The target, a pyrin domain-containing protein from Perciformes (possibly just one domain of it): MSLKLLEAKWKPALSSILEELTEAEFRMMLFNLFKIPQGVKDGKAREYIPDLIVQYYGTEGSIFEIDKIMKNIPRNDAAVQEPLRPFVEKLKKQRQGKKGLKS

The starting binder, a nanobody: EVQLQASGGGLVQPGGSLRLSCAASGITVSNYYMSWYRQAPGKQREVVATINTDGNTVYQDSVEGRFTISRDMAKNTVYLQMNSLKPEDTAVYFCNARSIDDIYIEYWGQGTQVTVSS

Predicted starting complex, target first:
Amino acid sequence: MSLKLLEAKWKPALSSILEELTEAEFRMMLFNLFKIPQGVKDGKAREYIPDLIVQYYGTEGSIFEIDKIMKNIPRNDAAVQEPLRPFVEKLKKQRQGKKGLKS
Amino acid sequence: EVQLQASGGGLVQPGGSLRLSCAASGITVSNYYMSWYRQAPGKQREVVATINTDGNTVYQDSVEGRFTISRDMAKNTVYLQMNSLKPEDTAVYFCNARSIDDIYIEYWGQGTQVTVSS
């Protein structure tokens, strides 16, 4: 799967994940997105946040970071984890299959 | 070798205060996103407070106004001042460092127990 195709599938999935968050959970997510300056986050409607996340983290970095954040809020329920799972599993297979290393 | 040594936990009554310390070696705390996490029995670990490389801080809603994260550059140490403690703050607290250059690089300290009980 090309990087462009992965990104095209990721952004809609990310949008779906963010829509499941309560206001408090969404705020916690934004709080943990350290690479995005606070001024850039302020005033953005939720619908623009997926693009912003990918812009600052890249496709693979954003998958990793969102997975980490959802665990830490936490949001481990199916509504968040099912759309996230295919992308997280792809990254894990790429890393674990090469080295068998556990982070 | 990177080490984060957390200390300062204990037993305290509601309304009391504690100061946690995270002494770092092998990294310079001002070059990392330094965080405190906590994990209560039967719950998932959650982020409590973070101080980023420029000194800006952010807090979980439930602790904002009561907890203060800070750092001492000369001692290479991060602190969590916890005031107005409540029973729901009872948890093991962990110090965490994340690299500004590589989001995949992360270090964890050992936990320190905080117990708030009447």

The site is largely helical, with an oily patch at target M28, F31 and F34, aromatic rings at Y57 and F64, and charges at R27, E65 and K68. Both the nanobody's CDR loops and its framework meet this surface. Numbering runs sequentially along each chain, not by an antibody scheme.

All structures and binding effects here are computed, and only experiments could confirm them. Each mutant carries replacements in the nanobody and is compared with the working design, the best so far.

What happens with Y33R in CDR1 and I103Y in CDR3? Predicted binding is greatly reduced. Binder Y33 originally rests on target F34, and I103 on target Y57, G61 and F64. The mutant has no reliable placement, so the new charge, the new ring or both could be responsible.

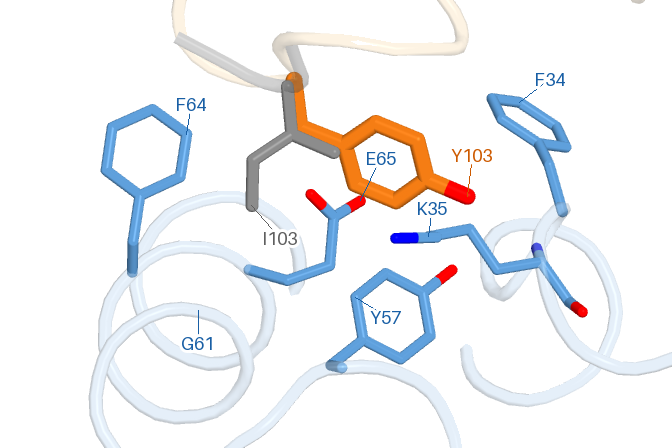
I103Y near target Y57, G61 and F64, with the old side chain gray, the new one orange and target residues blue. Dashes in these pictures mark polar contacts in a single prediction; the discussion ignores those that don't recur across predictions.

How do V58Y in CDR2 and Y104F in CDR3 fare? This mutant is far less likely to bind, by the model. A large ring replaces the valine against target F31, while position 104, which hydrogen-bonds to target R95, loses its hydroxyl. No dependable complex emerges to separate these effects.

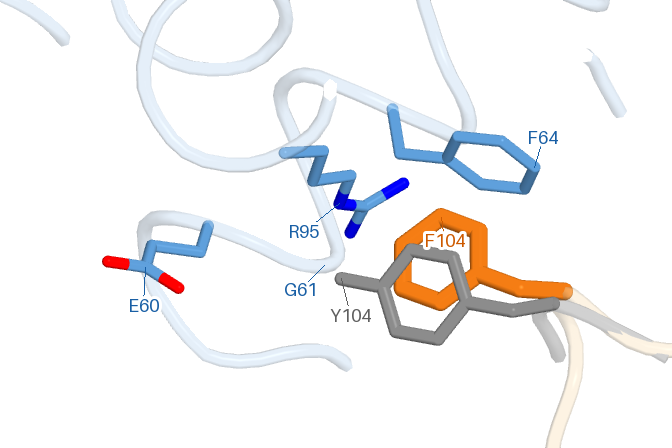
Y104F beside target F64 and R95.

What about Y104D alone? Predicted binding is improved, and this becomes the working design. The tyrosine lies against target F64 and R95, whereas aspartate finds no lasting partner. Binder V58 gains contact with target R27, but binder D61 loses its salt bridge to that arginine, and I103 leaves target G61 and F64. These contacts do not readily explain the gain.

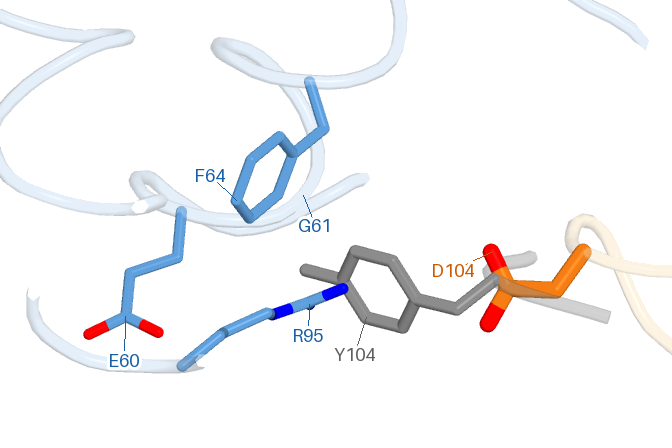
Y104D beside target G61, F64 and R95.

Do N56I and Y59T in CDR2 make a difference? Predicted binding is sharply reduced. Yet position 56 still lies against target F31, and 59 still only grazes target M28. Position 56 may prefer a polar side chain, but the contacts leave the cause open.

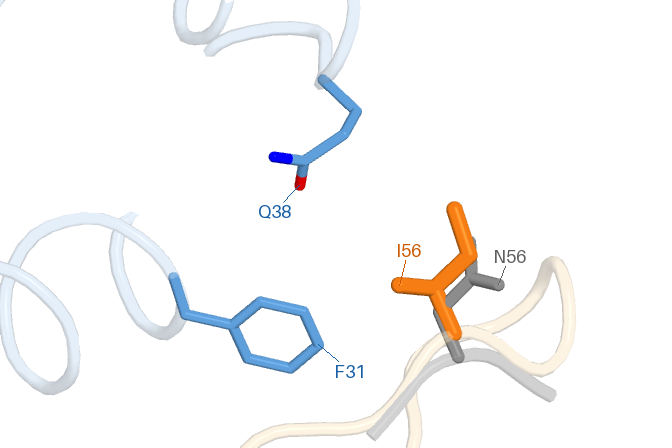
N56I near target F31 and Q38.

What does I103Y do by itself? It makes the nanobody much less likely to bind, by the model. The isoleucine now sits among target F34, Y57 and E65, and with tyrosine no convincing arrangement is found. This space probably suits a compact aliphatic group better than a long, rigid ring.

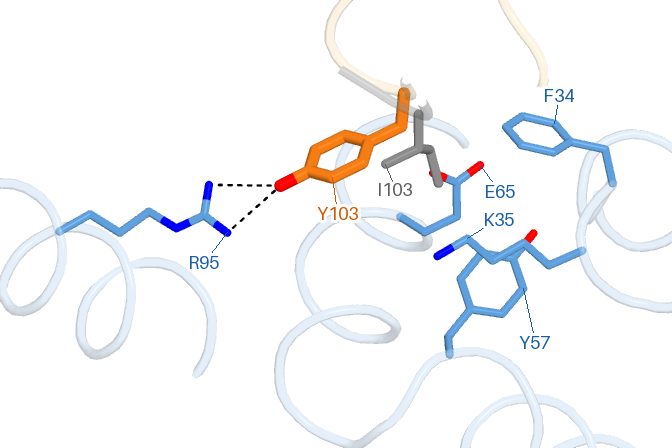
I103Y among target F34, Y57 and E65.

Suppose Y33T comes with N52G, T57H and Y59F in CDR2: what then? Predicted binding is greatly reduced, and the placement becomes uncertain. In the working design, Y33 covers target F31 and F34 and N52 meets F31, while binder T57 and Y59 hardly reach the target. Trimming 33 and 52 together may strip packing from those rings, though no replacement is isolated.

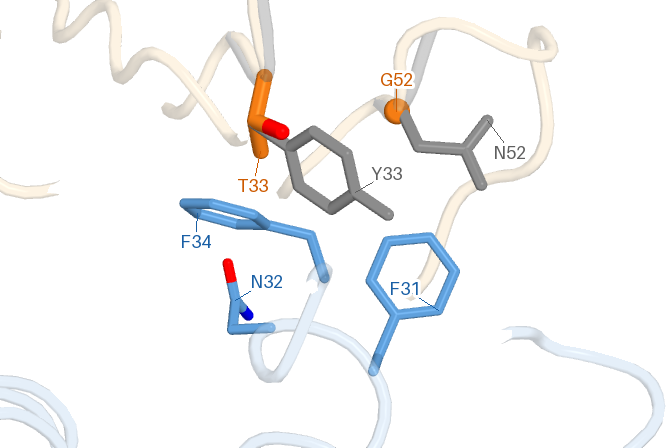
Y33T and N52G near target F31 and F34.

What follows from R98K and S99N in CDR3? The mutant is far less likely to bind, by the model, and cannot be placed reliably. Binder R98 forms a salt bridge with target E65 and leans on target F34 and K68; S99 merely brushes F34. Lysine keeps the charge but lacks arginine's flat guanidinium group, so shape may matter, although S99N could contribute.

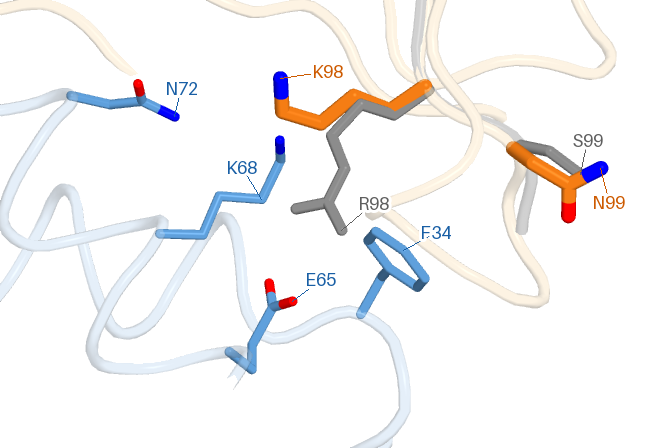
R98K and S99N near target F34, E65 and K68.

And if R98K is combined with T50L, N52L and V58I in CDR2? Predicted binding is again strongly reduced. Binder T50, N52 and V58 all gather around target F31, and enlarging them together could crowd it, while the partner of target E65 changes too. Without a trustworthy structure, that remains a guess.

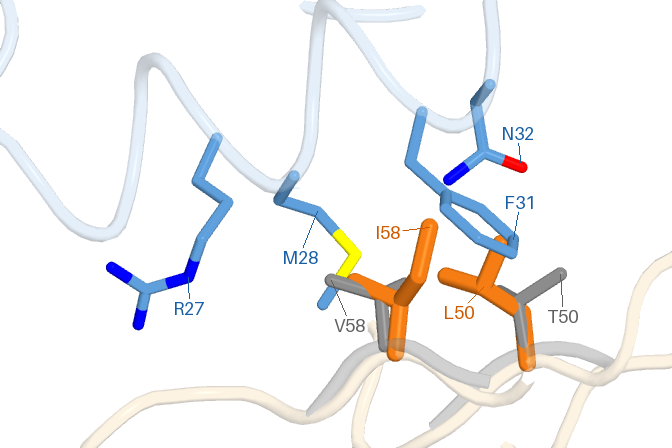
V58I and T50L near target R27, M28 and F31.

How does N52L behave alone? Predicted binding is greatly reduced, with no settled placement. Asparagine at 52 touches target F31, and leucine might seem a natural partner for that ring. Its bulkier, branched end may fit poorly, or the amide may help shape the loop.

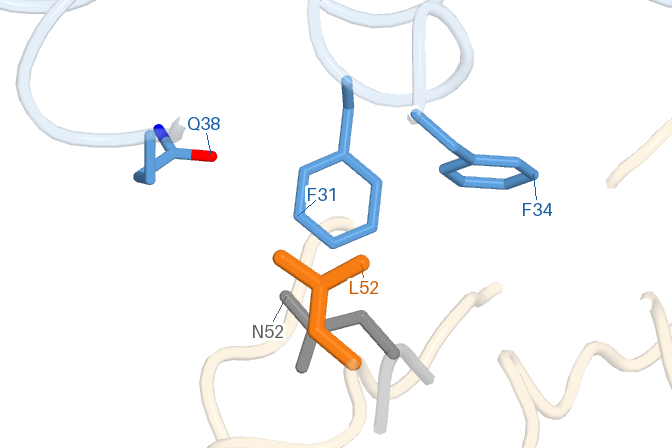
N52L beside target F31, F34 and Q38.

What comes of Y33M, Y59A, R98N and E106W, spread across the CDRs? The nanobody is much less likely to bind, by the model, and its position is unresolved. The charges that pair binder R98 with target E65 and binder E106 with target K68 both disappear. That is a plausible cause, but the tyrosines on target F31 and F34 and near target M28 go as well.

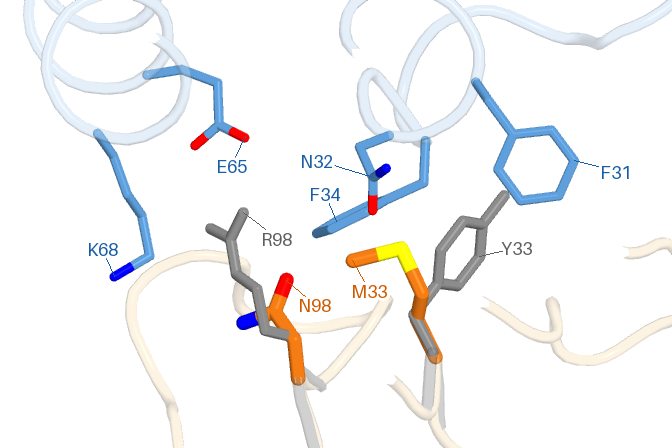
Y33M and R98N near target F31, F34, E65 and K68.

What is the effect of V58Y on its own? Predicted binding is sharply reduced. Valine nestles against target R27, M28 and F31, whereas tyrosine yields no credible complex, suggesting too little room for a ring. This replacement may also account for the earlier result with Y104F.

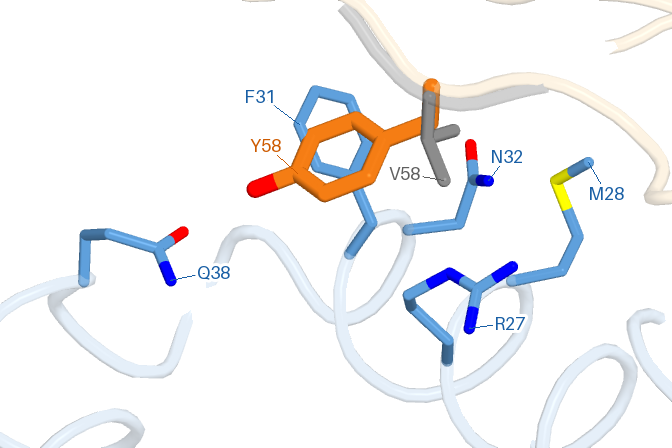
V58Y among target R27, M28 and F31.

Where do N52R and E106Q lead? Predicted binding is reduced. Arginine keeps contact with target F31 and adds a hydrogen bond to target Q38, but neutral glutamine gives up the salt bridge to target K68. The nanobody shifts: framework Y37 and Q44 lose their hydrogen bonds to target N72 and N76, while binder R45, V47 and Q60 pick up target N72, I73 and P74, respectively. The new contacts apparently do not repay the losses.

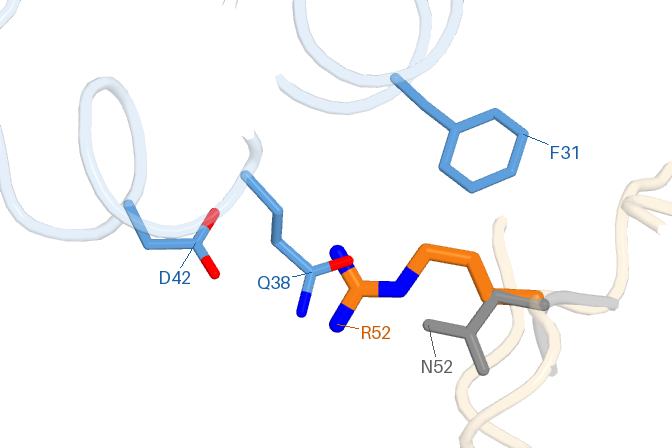
N52R near target F31, Q38 and D42.

How does a mutant with Y33I, V58R, R98P and I103Y compare? It is far less likely to bind, by the model, and has no reliable placement. It alters side chains on target M28, F31 and F34, and proline cannot form the salt bridge to target E65. I103Y is already damaging alone, so we learn little about the others.

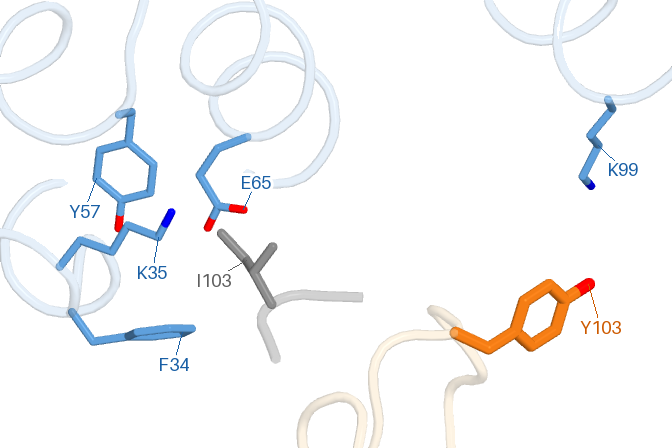
I103Y near target F34, K35 and Y57.

What if CDR2 takes N56D and V58I? Predicted binding is improved, and both enter the working design. Position 56 stays on target F31, and 58 on target R27, M28 and F31, although binder E64 loses a salt bridge to R27. Isoleucine's extra carbon may fill the space better, while aspartate preserves asparagine's shape, but neither can be credited separately.

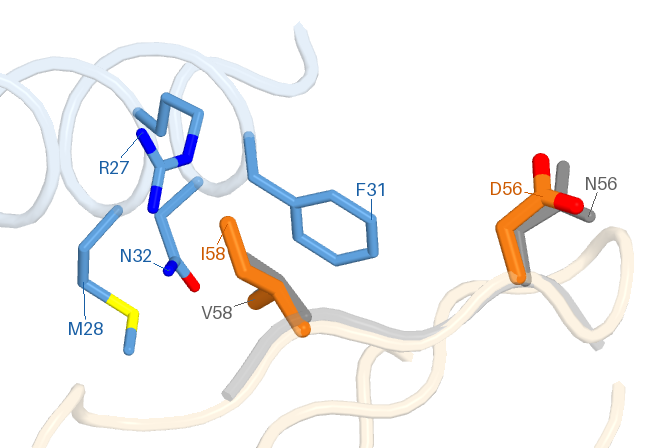
V58I and N56D near target R27, M28 and F31.

What should we expect from T57K in CDR2 with S99K, I100P and E106D in CDR3? Predicted binding is greatly reduced. Positions 57 and 99 still skim target F31 and F34, respectively, proline meets F34 as isoleucine does, and aspartate keeps the salt bridge to target K68. The contacts offer no explanation; loop strain or added positive charge might.

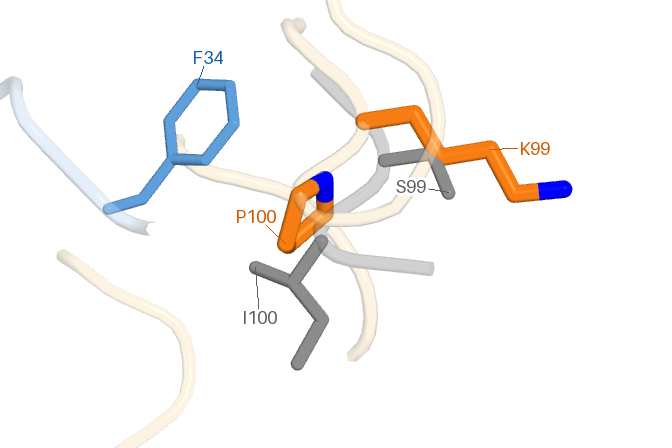
I100P and S99K beside target F34.

How about Y33N, T50V and I100K, together with the reversal D104Y? This mutant is more likely to bind, by the model, and becomes the working design. Binder N33 keeps target F34 but releases F31, while V50, with a methyl in place of threonine's hydroxyl, touches both rings. Binder K100 leaves F34 and only grazes target K35.

The restored Y104 meets target F64, and binder I103 trades target F34 and E65 for G61 and F64. Binder R98 also no longer holds its charge close to that of target K68. Better hydrophobic packing and less repulsion may explain the gain, which belongs to the replacements as a group.

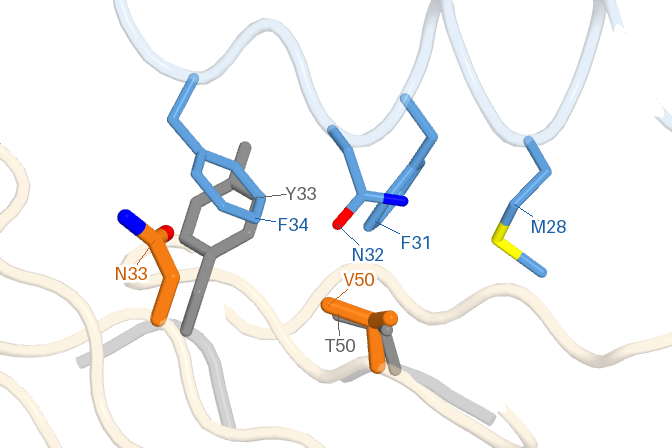
T50V and Y33N beside target F31 and F34.

What do D56E and I58Y do in this setting? Predicted binding is strongly reduced, and no dependable complex is found. Binder D56 rests on target F31, and I58 on target R27, M28 and F31. Both grow, and the result agrees with the other mutants carrying tyrosine at 58, leaving glutamate's role unknown.

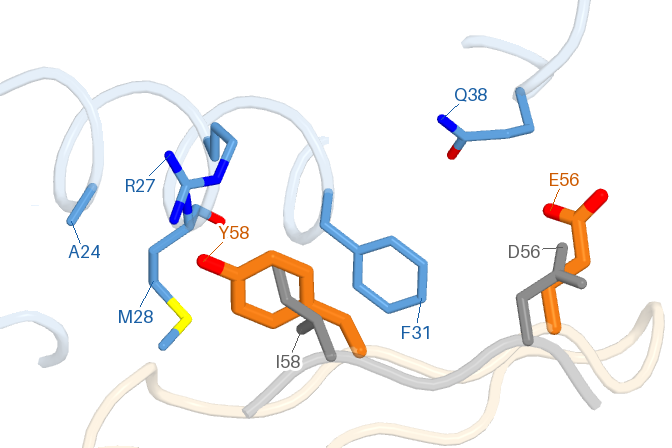
I58Y and D56E near target R27, M28 and F31.

The best design overall carries Y33N, T50V, N56D, V58I and I100K, with tyrosine back at 104: EVQLQASGGGLVQPGGSLRLSCAASGITVSNYNMSWYRQAPGKQREVVAVINTDGDTIYQDSVEGRFTISRDMAKNTVYLQMNSLKPEDTAVYFCNARSKDDIYIEYWGQGTQVTVSS

Its predicted binding is greatly improved over the start, and its interface is modelled with confidence.

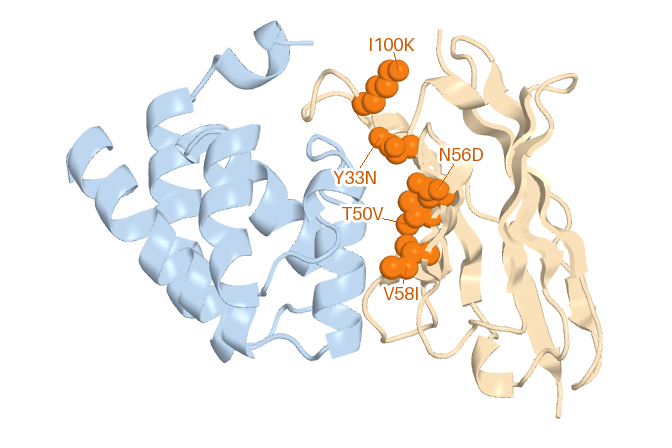
The final complex, with the target pale blue, the binder pale orange and side chains that differ from the start as orange spheres.

What, then, does this target want? The predictions favor compact side chains around target M28, F31 and F34: valine at binder 50, isoleucine at 58, and small polar residues at 33, 52 and 56. They favor isoleucine at binder 103, against target Y57 and F64, while 104 can be tyrosine or aspartate depending on context. Around this packing, the favored design pairs binder D61, R98 and E106 with target R27, E65 and K68, respectively, and framework Y37, V47 and Q44 hold target N72 and N76.

The predictions most clearly disfavor tyrosine at binder 58 or 103 and leucine at 52. Every mutant that alters R98 or E106 also fares worse, though always alongside other replacements, so keeping both is the cautious choice.